# Side-chain swaps in a minibinder against a Novosphingobium YkgJ family protein

The starting design was a helical minibinder of 63 residues that could not be placed reliably on its target, a YkgJ family cysteine cluster protein from Novosphingobium. All structures were generated by modelling, and all effects on binding were predicted from them rather than measured.

Target sequence: MTASAPPTTSGPEQDLCTSCGMCCDGTLFTFVEVAEDELSAVQQIFTLHAGAKGPVFHQPCTYNREHTCMVYNDRPQTCRAYRCKTLLALDAGEIALPEAARRVAETLGAKQAVEGHLECGETLNAARERRAIAATDQERSKTQLAFILKLTALDLMLDRYFRKRGKTMLS

Starting design: MEEYEKKFEYLKSKGKEDLIDQFYNLFNLIYLIDRFLKDDSSEEEKKEIQALKAELEEKFFEL

This is the structural model for those sequences.
């Protein structure tokens, strides 16, 4: 494995992504699917698990350091191909950079609000499981409801701005 | 309530069983929000919660 990071003199798109980090830290996704034709190469640098549609590696990604991919030049195909809805809209000229930055900042703020409701050491994925259980509970406290609403607002914002159609973490 | 039952039967009839879990999660969240909106919340909180509910319903009926 060769450590590689994006160039430090990148353009506004790279600046946006290194300020964001959500596509690699478990916020958007719980895992990344691995293409069959690169399994042996990816297996050398990632721990693979069985997934519903084939092998995966889990997130948070161990190579995500301060919103920067430490294996950038050796990224799996899925990682190289992924562009979130905000990047796609920016690339298409549908939004300008200030709006893209606003979406990232607003969503990071919503994520921070959720972090105030996490139990010690609890990941967002564990919190999503706790929400699913709590949503069927007949007993409700103000604190439990605030947690459910904050996490759900975050997930909806992620779906609106970042996740492509058909991918959702509301399950 | 009748619309939610129709959506469930639609998903089953089209063989979209992988979306059934999302159906229940969205239904339960919408139900919870409806019950919360009956509390003595401020008008600002009610407005925010209603906007959240509307977005959840949009996703629910897009399934």
């Amino acid at each position: 494995m060769t450590a590689s990071a994006p160039p430090t003199t990148s353009g506004p798109e790279q600046d946006l992504c290194t300020s964001c980090g959500m596509c690699c830290d478990g916020t958007l996704f719980t895992f990344v699917e691995v293409a069959e034709d690169e399994l042996s190469a990816v297996q050398q640098i990632f721990t693979l698990h069985a997934g519903a549609k084939g092998p995966v590696f889990h997130q948070p990604c161990t190579y995500n350091r301060e919103h920067t991919c430490m294996v950038y030049n050796d990224r799996p195909q899925t990682c190289r191909a992924y562009r979130c809805k905000t990047l796609l809209a920016l690339d298409a000229g549908e939004i300008a950079l200030p709006e893209a930055a606003r979406r990232v900042a607003e969503t990071l703020g919503a994520k921070q609000a959720v972090e105030g409701h996490l139990e010690c050491g609890e990941t967002l994925n564990a919190a999503r499981e706790r929400r699913a259980i709590a949503a069927t509970d007949q007993e409700r406290s103000k604190t439990q409801l605030a947690f459910i609403l904050k996490l759900t607002a975050l997930d909806l914002m992620l779906d609106r701005y970042f996740r492509k159609r058909g991918k959702t973490m509301l399950s | 309530m009748e619309e939610y039952e129709k959506k469930f039967e639609y998903l089953k009839s089209k063989g979209k069983e992988d979306l059934i879990d999302q159906f229940y999660n969205l239904f339960n969240l919408i139900y919870l929000i409806d019950r919360f909106l009956k509390d003595d919340s401020s008008e600002e909180e009610k407005k925010e919660i209603q906007a959240l509910k509307a977005e959840l319903e949009e996703k629910f009926f897009e399934l």

Every swap was made in the binder, and each mutant was built on the running best and compared with it.

## 1. Q22W+L32F

The double swap Q22W+L32F was predicted to diminish binding. It put large aromatic side chains at two positions on helix 2. Neither the mutant nor the starting design had a dependable placement, so contacts could not explain the result. The starting design remained the running best.

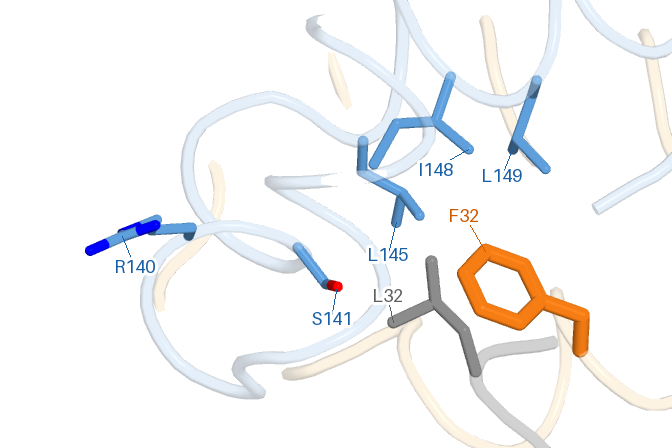
The L32F swap near target R140, L145, I148 and L149, with the old side chain in gray, the new one in orange and target residues in blue. Dashes in these pictures mark polar contacts in a single prediction; the description keeps to bonds found in a majority of the models.

## 2. N25V

With N25V, computed binding stayed about the same. Valine replaced a polar amide on helix 2 with a small hydrophobic branch, but the binder's position on the target remained uncertain. The swap was dropped.

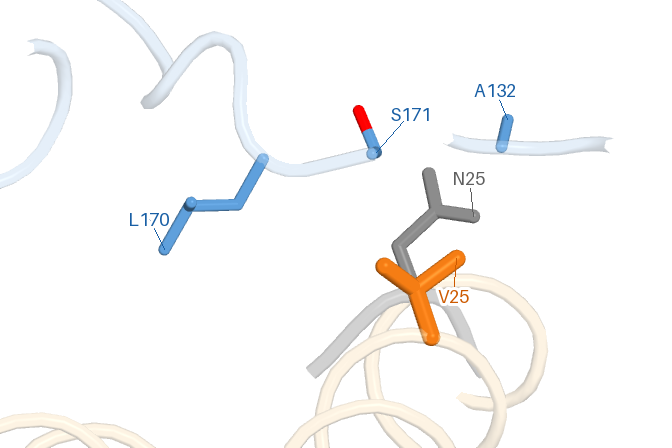
The N25V swap with target A132, L170 and S171.

## 3. L32A

L32A was predicted to boost binding. The binder now took up a defined position, with A32 on helix 2 resting against target A135. A small side chain here may have let the helix approach more closely than leucine allowed, which would also fit the poorer result of the mutant carrying phenylalanine. L32A became the running best.

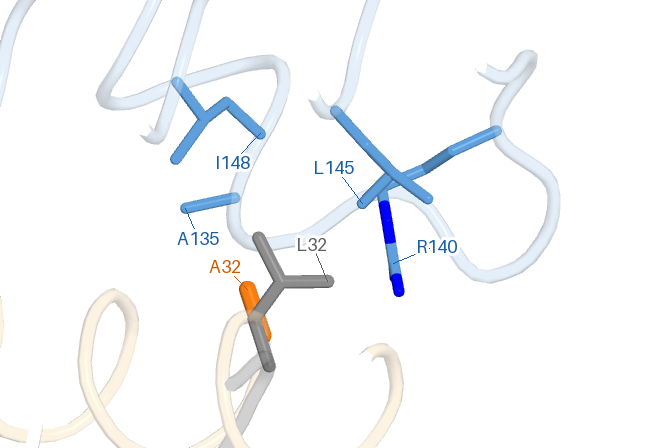
The L32A swap among target A135, R140, L145 and I148.

## 4. D18Y

The D18Y mutant was expected to bind about as well as the running best. Neither aspartate nor tyrosine at this helix 2 position made lasting contact with the target, which probably explains why removing a charge and adding a ring mattered so little. The running best was unchanged.

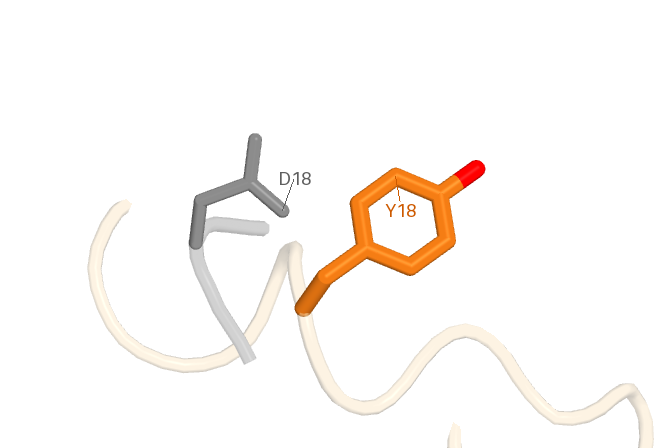
The D18Y swap, with no target residue near enough to be drawn.

## 5. K59Y

K59Y left computed binding essentially unchanged. On helix 3, K59 had lain against target L156, D159 and L170 and formed a salt bridge with D159. Tyrosine still met L156 and D159, lost L170, and replaced the salt bridge with a hydrogen bond. Both side chains offer a nonpolar body and a tip that can donate to a carboxylate, which may have made them interchangeable. Lysine was retained.

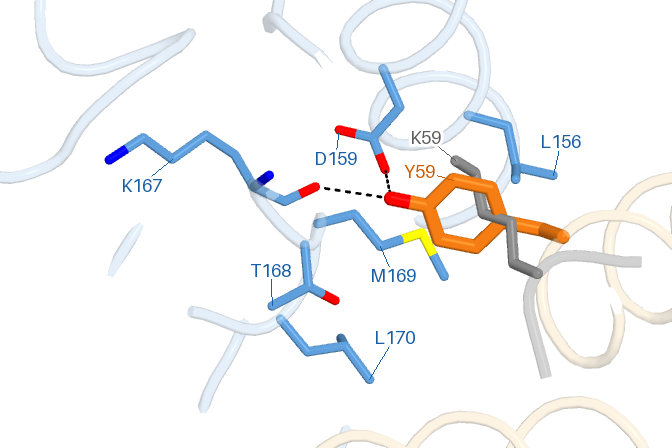
The K59Y swap with target L156, D159, M169 and L170.

## 6. N25Q+N28I+F36R

N25Q+N28I+F36R was predicted to destabilize the complex severely. In the running best, N25 had touched target S171, N28 had met target T136, and F36 had covered target L145 and L149. After these helix 2 swaps, the binder could no longer be placed reliably. A charged arginine beside two leucines is one plausible cause, and a branched isoleucine at position 28 is another, but their effects could not be separated. The mutant was discarded.

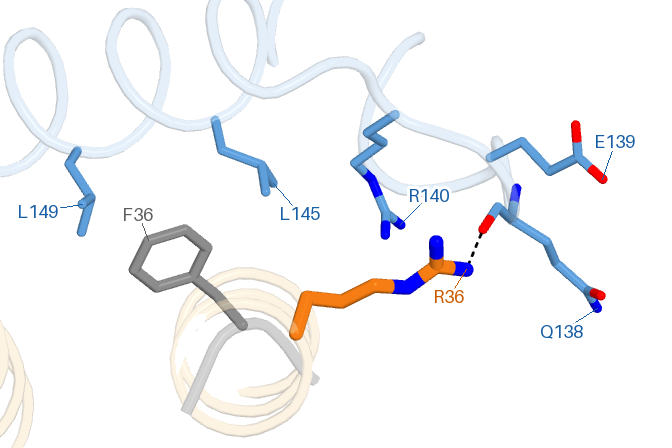
The F36R swap near target E139, R140, L145 and L149.

## 7. N25F+Q50R

The N25F+Q50R mutant was expected to be a stronger binder. Whereas N25 had reached only target S171, the phenyl ring also lay against target A132 and L170. Position 50, on helix 3, had no persistent target contact before or after. Elsewhere, binder A32 shifted from target A135 to R140.

Added hydrophobic packing by F25 is the likelier explanation, although the swap was not tested alone. The smaller valine had made no difference there, in a binder that lacked a settled position. Both swaps were carried forward.

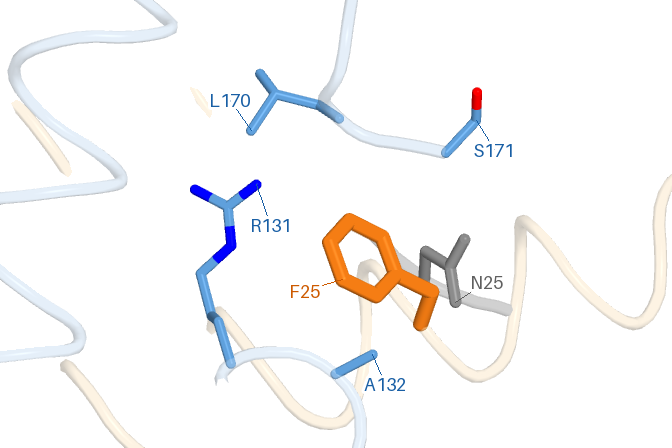
The N25F swap with target R131, A132, L170 and S171.

## 8. D39M

Computed binding went up with D39M. In the loop between helices 2 and 3, aspartate had made no lasting contact, whereas methionine reached target K142 and L145. Its flexible, nonpolar side chain probably suited the leucine and the hydrocarbon stretch of the lysine. Binder L26 also gained contact with target L170, and A32 with target I148, while F25 lost target S171. This mutant became the running best.

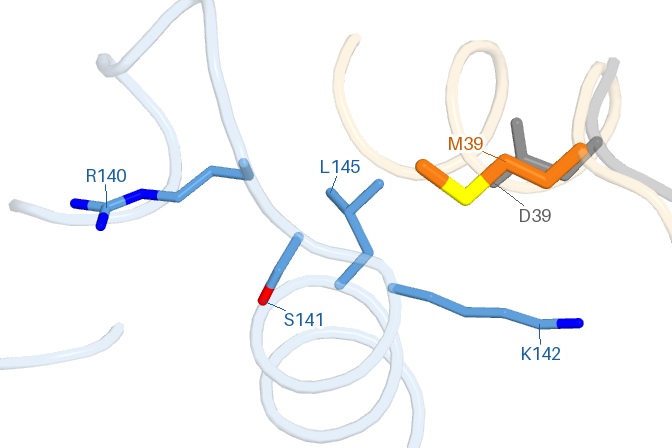
The D39M swap beside target R140, S141, K142 and L145.

## 9. Y31D+R35Q

Y31D+R35Q was predicted to stabilize the complex. On helix 2, Y31 had not engaged the target consistently, and R35 had only grazed target Q138, R140 and L145. In the mutant, D31 formed a salt bridge with R140, while Q35 hydrogen-bonded to both the side chain and the backbone of R140 and leaned on L145. Binder M39 lost its contact with L145.

The pair seems to have given target R140 complementary partners while removing a like charge from its neighbourhood. The share due to each swap was unresolved, and both were kept.

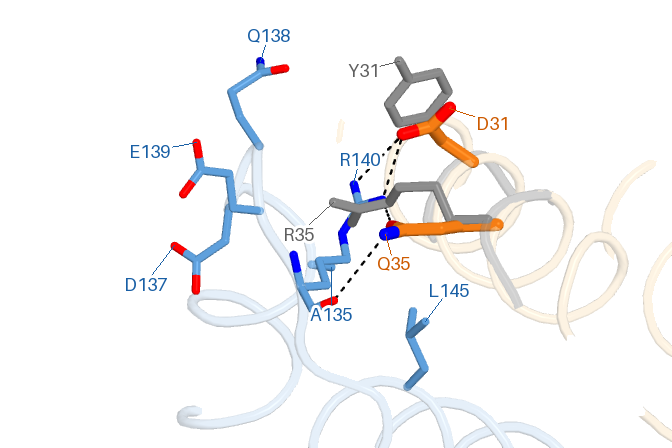
The Y31D+R35Q swaps with target Q138, E139, R140 and L145.

## 10. I33W

Computed binding went down sharply with I33W. Isoleucine on helix 2 had rested against target L149, and with tryptophan the binder lost its defined placement. The bulky indole may have been hard to accommodate without disturbing the fit of the helix. Isoleucine stayed.

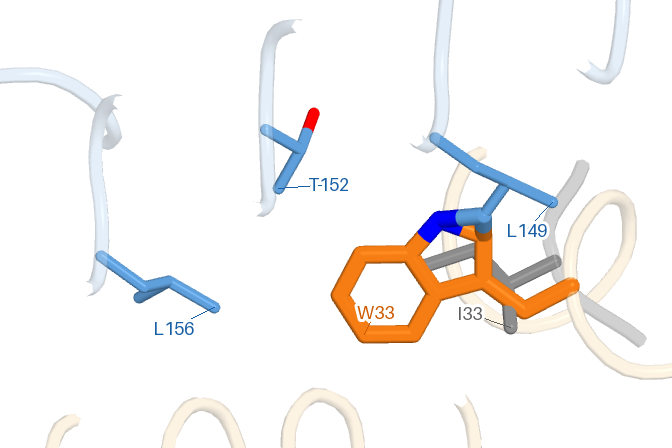
The I33W swap with target L149, T152 and L156.

## 11. L26I+N28A

The L26I+N28A mutant was expected to be a weaker binder. L26 had sat against target L170, which isoleucine only brushed. N28 had contacted target A135 and T136, and alanine kept only A135. Binder F25 and K59 both lost target M169, although M39 regained target L145. Thinner packing along helix 2 probably accounted for the decline, with either swap possibly responsible. Neither was adopted.

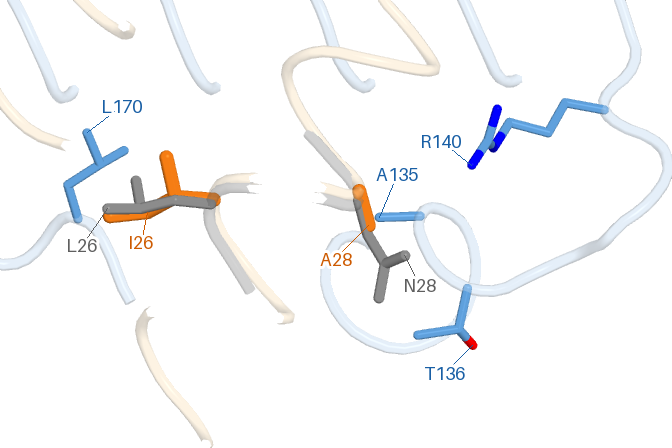
The L26I+N28A swaps near target A135, T136, R140 and L170.

## 12. Q35E

Q35E had no appreciable effect on computed binding. Glutamate exchanged the hydrogen bonds from Q35 to target R140 for a salt bridge and stayed against target L145, which binder M39 also touched again. The charge pair apparently offered no more than the neutral amide had, perhaps because binder D31 already supplied a negative partner. The running best kept glutamine.

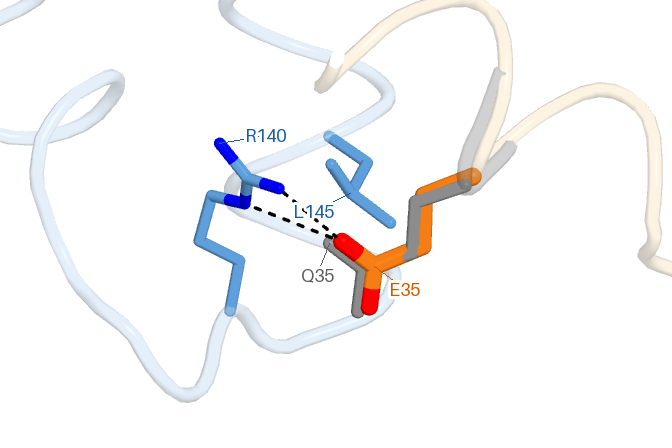
The Q35E swap with target R140 and L145.

## 13. N28E+L29A

N28E+L29A was predicted to diminish binding greatly. N28 had lain against target A135 and T136, but glutamate made only glancing contact with target A135 and R140. L29 had met target R131, whereas alanine merely skimmed target L149 and T152.

The changes spread beyond these positions. Binder Q22 lost target L170, and F25 traded target A132 and M169 for R131, while F36 gained target K142 and M39 gained target L145. Removing the leucine may have left a hollow that reseated helix 2, though the new charge could also have contributed. The mutant was set aside.

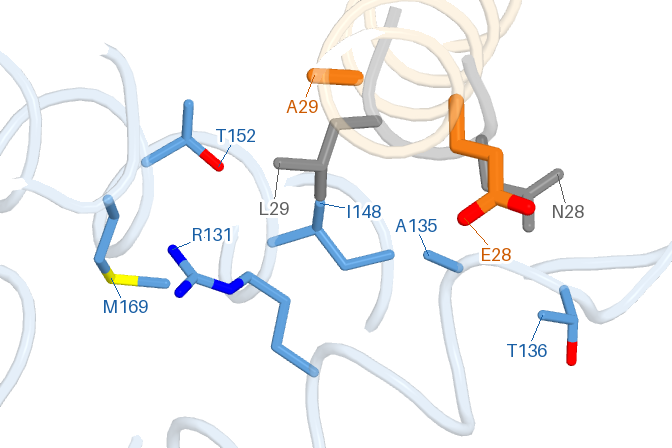
The N28E+L29A swaps among target R131, A135, T136, I148 and T152.

## 14. N28H

The predicted stability of the complex held steady with N28H. Histidine contacted target A135 and T136 just as asparagine had, suggesting that either medium-sized polar side chain could cover this patch. Asparagine was retained.

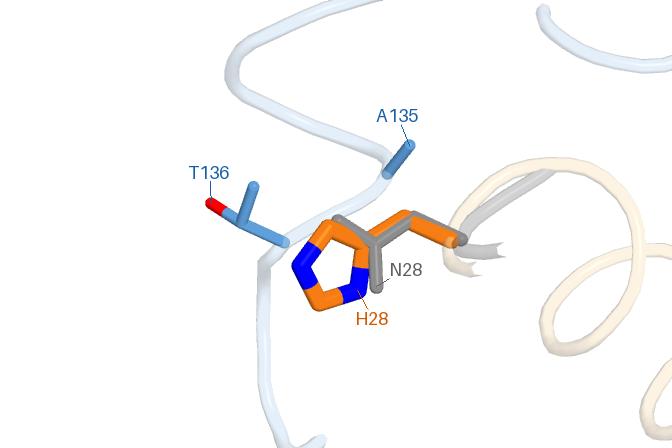
The N28H swap beside target A135 and T136.

## 15. K59E

The charge reversal K59E was predicted to destabilize the complex. Lysine had stretched across target L156, D159 and M169 and formed a salt bridge with D159. Glutamate gave up these contacts and paired with target K167 instead. The new salt bridge apparently did not make up for the lost packing and possible repulsion from D159. Tyrosine, which preserved contact with L156 and D159, had been tolerated, so a positive charge did not seem essential. K59 remained in place.

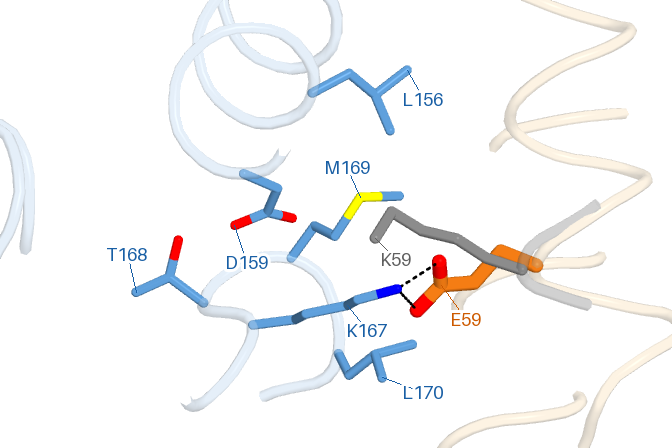
The K59E swap with target L156, D159, K167 and M169.

## 16. E3K+D18Y+F36Q

With E3K+D18Y+F36Q, computed binding went up. Position 3 on helix 1 and position 18 on helix 2 had no sustained target contact in either form. F36 had covered target L145 and L149, whereas glutamine only brushed L145. Binder D31 gained packing against target R140, and I33 loosened from target L149.

These contacts do not readily explain the gain, since hydrophobic packing was lost. D18Y alone had been neutral in an earlier design. A small shift of helix 2 or the altered overall charge might have helped, but no swap could be singled out. All three were carried forward.

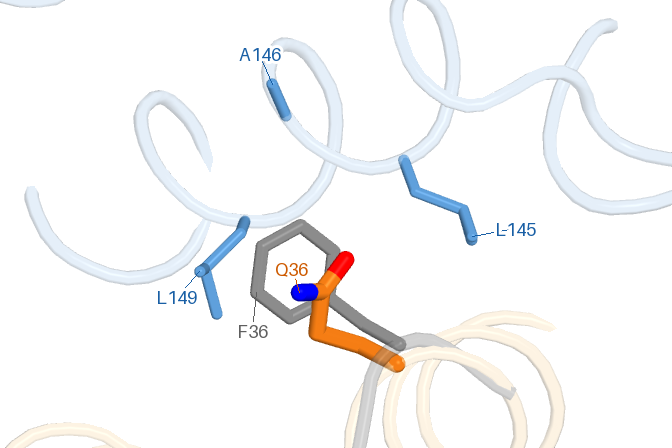
The F36Q swap near target L145, A146 and L149.

## 17. L19F+I33W

The L19F+I33W mutant was expected to be a much weaker binder. Position 19 on helix 2 made no stable target contact with either side chain. I33 had only grazed target L149, while tryptophan pressed against L149 and T152. Binder Q36, E45 and L56 gained contacts with target L145, L149 and L170, respectively. However, F25 and L26 both lost L170, and A32 lost target I148.

Tryptophan may have gained local contact at the cost of levering helix 2 out of position. A role for L19F was not excluded, but I33W alone had already caused a large predicted loss. Neither swap was kept.

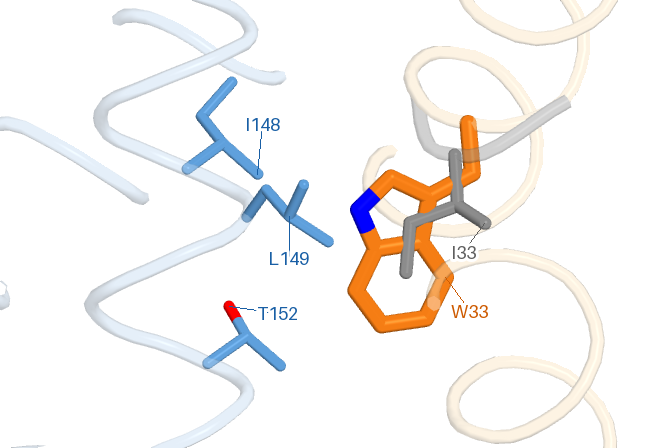
The I33W swap with target I148, L149 and T152.

## The final design

The overall best was mutant 16, which carried E3K+D18Y+N25F+Y31D+L32A+R35Q+F36Q+D39M+Q50R relative to the start. It was expected to be a far stronger binder than the starting design, and its interface was modelled with confidence.

Final design: MEKYEKKFEYLKSKGKEYLIDQFYFLFNLIDAIDQQLKMDSSEEEKKEIRALKAELEEKFFEL

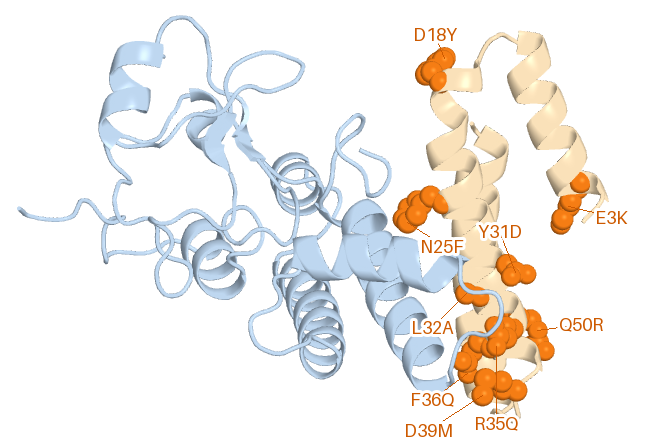
The whole final complex, with the target in pale blue, the binder in pale orange and side chains that differ from the start as orange spheres.

## What this target wants from a binder

The predictions favored an interface carried by binder helices 2 and 3 and the loop between them. The clearest gains, each from a single swap, came from a small residue at position 32, finally seated against target R140 and I148, and a flexible hydrophobic one at position 39, beside target K142.

Along helix 2, the favored design placed an aromatic ring at position 25 against target A132, M169 and L170, with leucines at 26 and 29 against target L170 and R131, respectively. Asparagine or histidine at 28 suited target A135 and T136. Target R140 was well served by aspartate at 31 together with glutamine or glutamate at 35. The preferences at 25, 26, 29 and 31 rest on combined swaps and are less certain.

On helix 3, binder I49, L52 and L56 covered the largely hydrophobic strip of target L149, T152, A153 and L156, and binder E55 paired with target R160, although none of these positions was varied. Position 59 favored a side chain, lysine or tyrosine, that could both lie along target L156 and bond to D159.

The predictions argued against tryptophan at 33, bulky residues at 32 and glutamate at 59. They also disfavored the combined swaps that thinned packing at 26, 28 and 29, and the triple swap that put arginine at 36 alongside changes at 25 and 28. An extra contact or a new salt bridge was not enough when it came at the expense of the surrounding fit.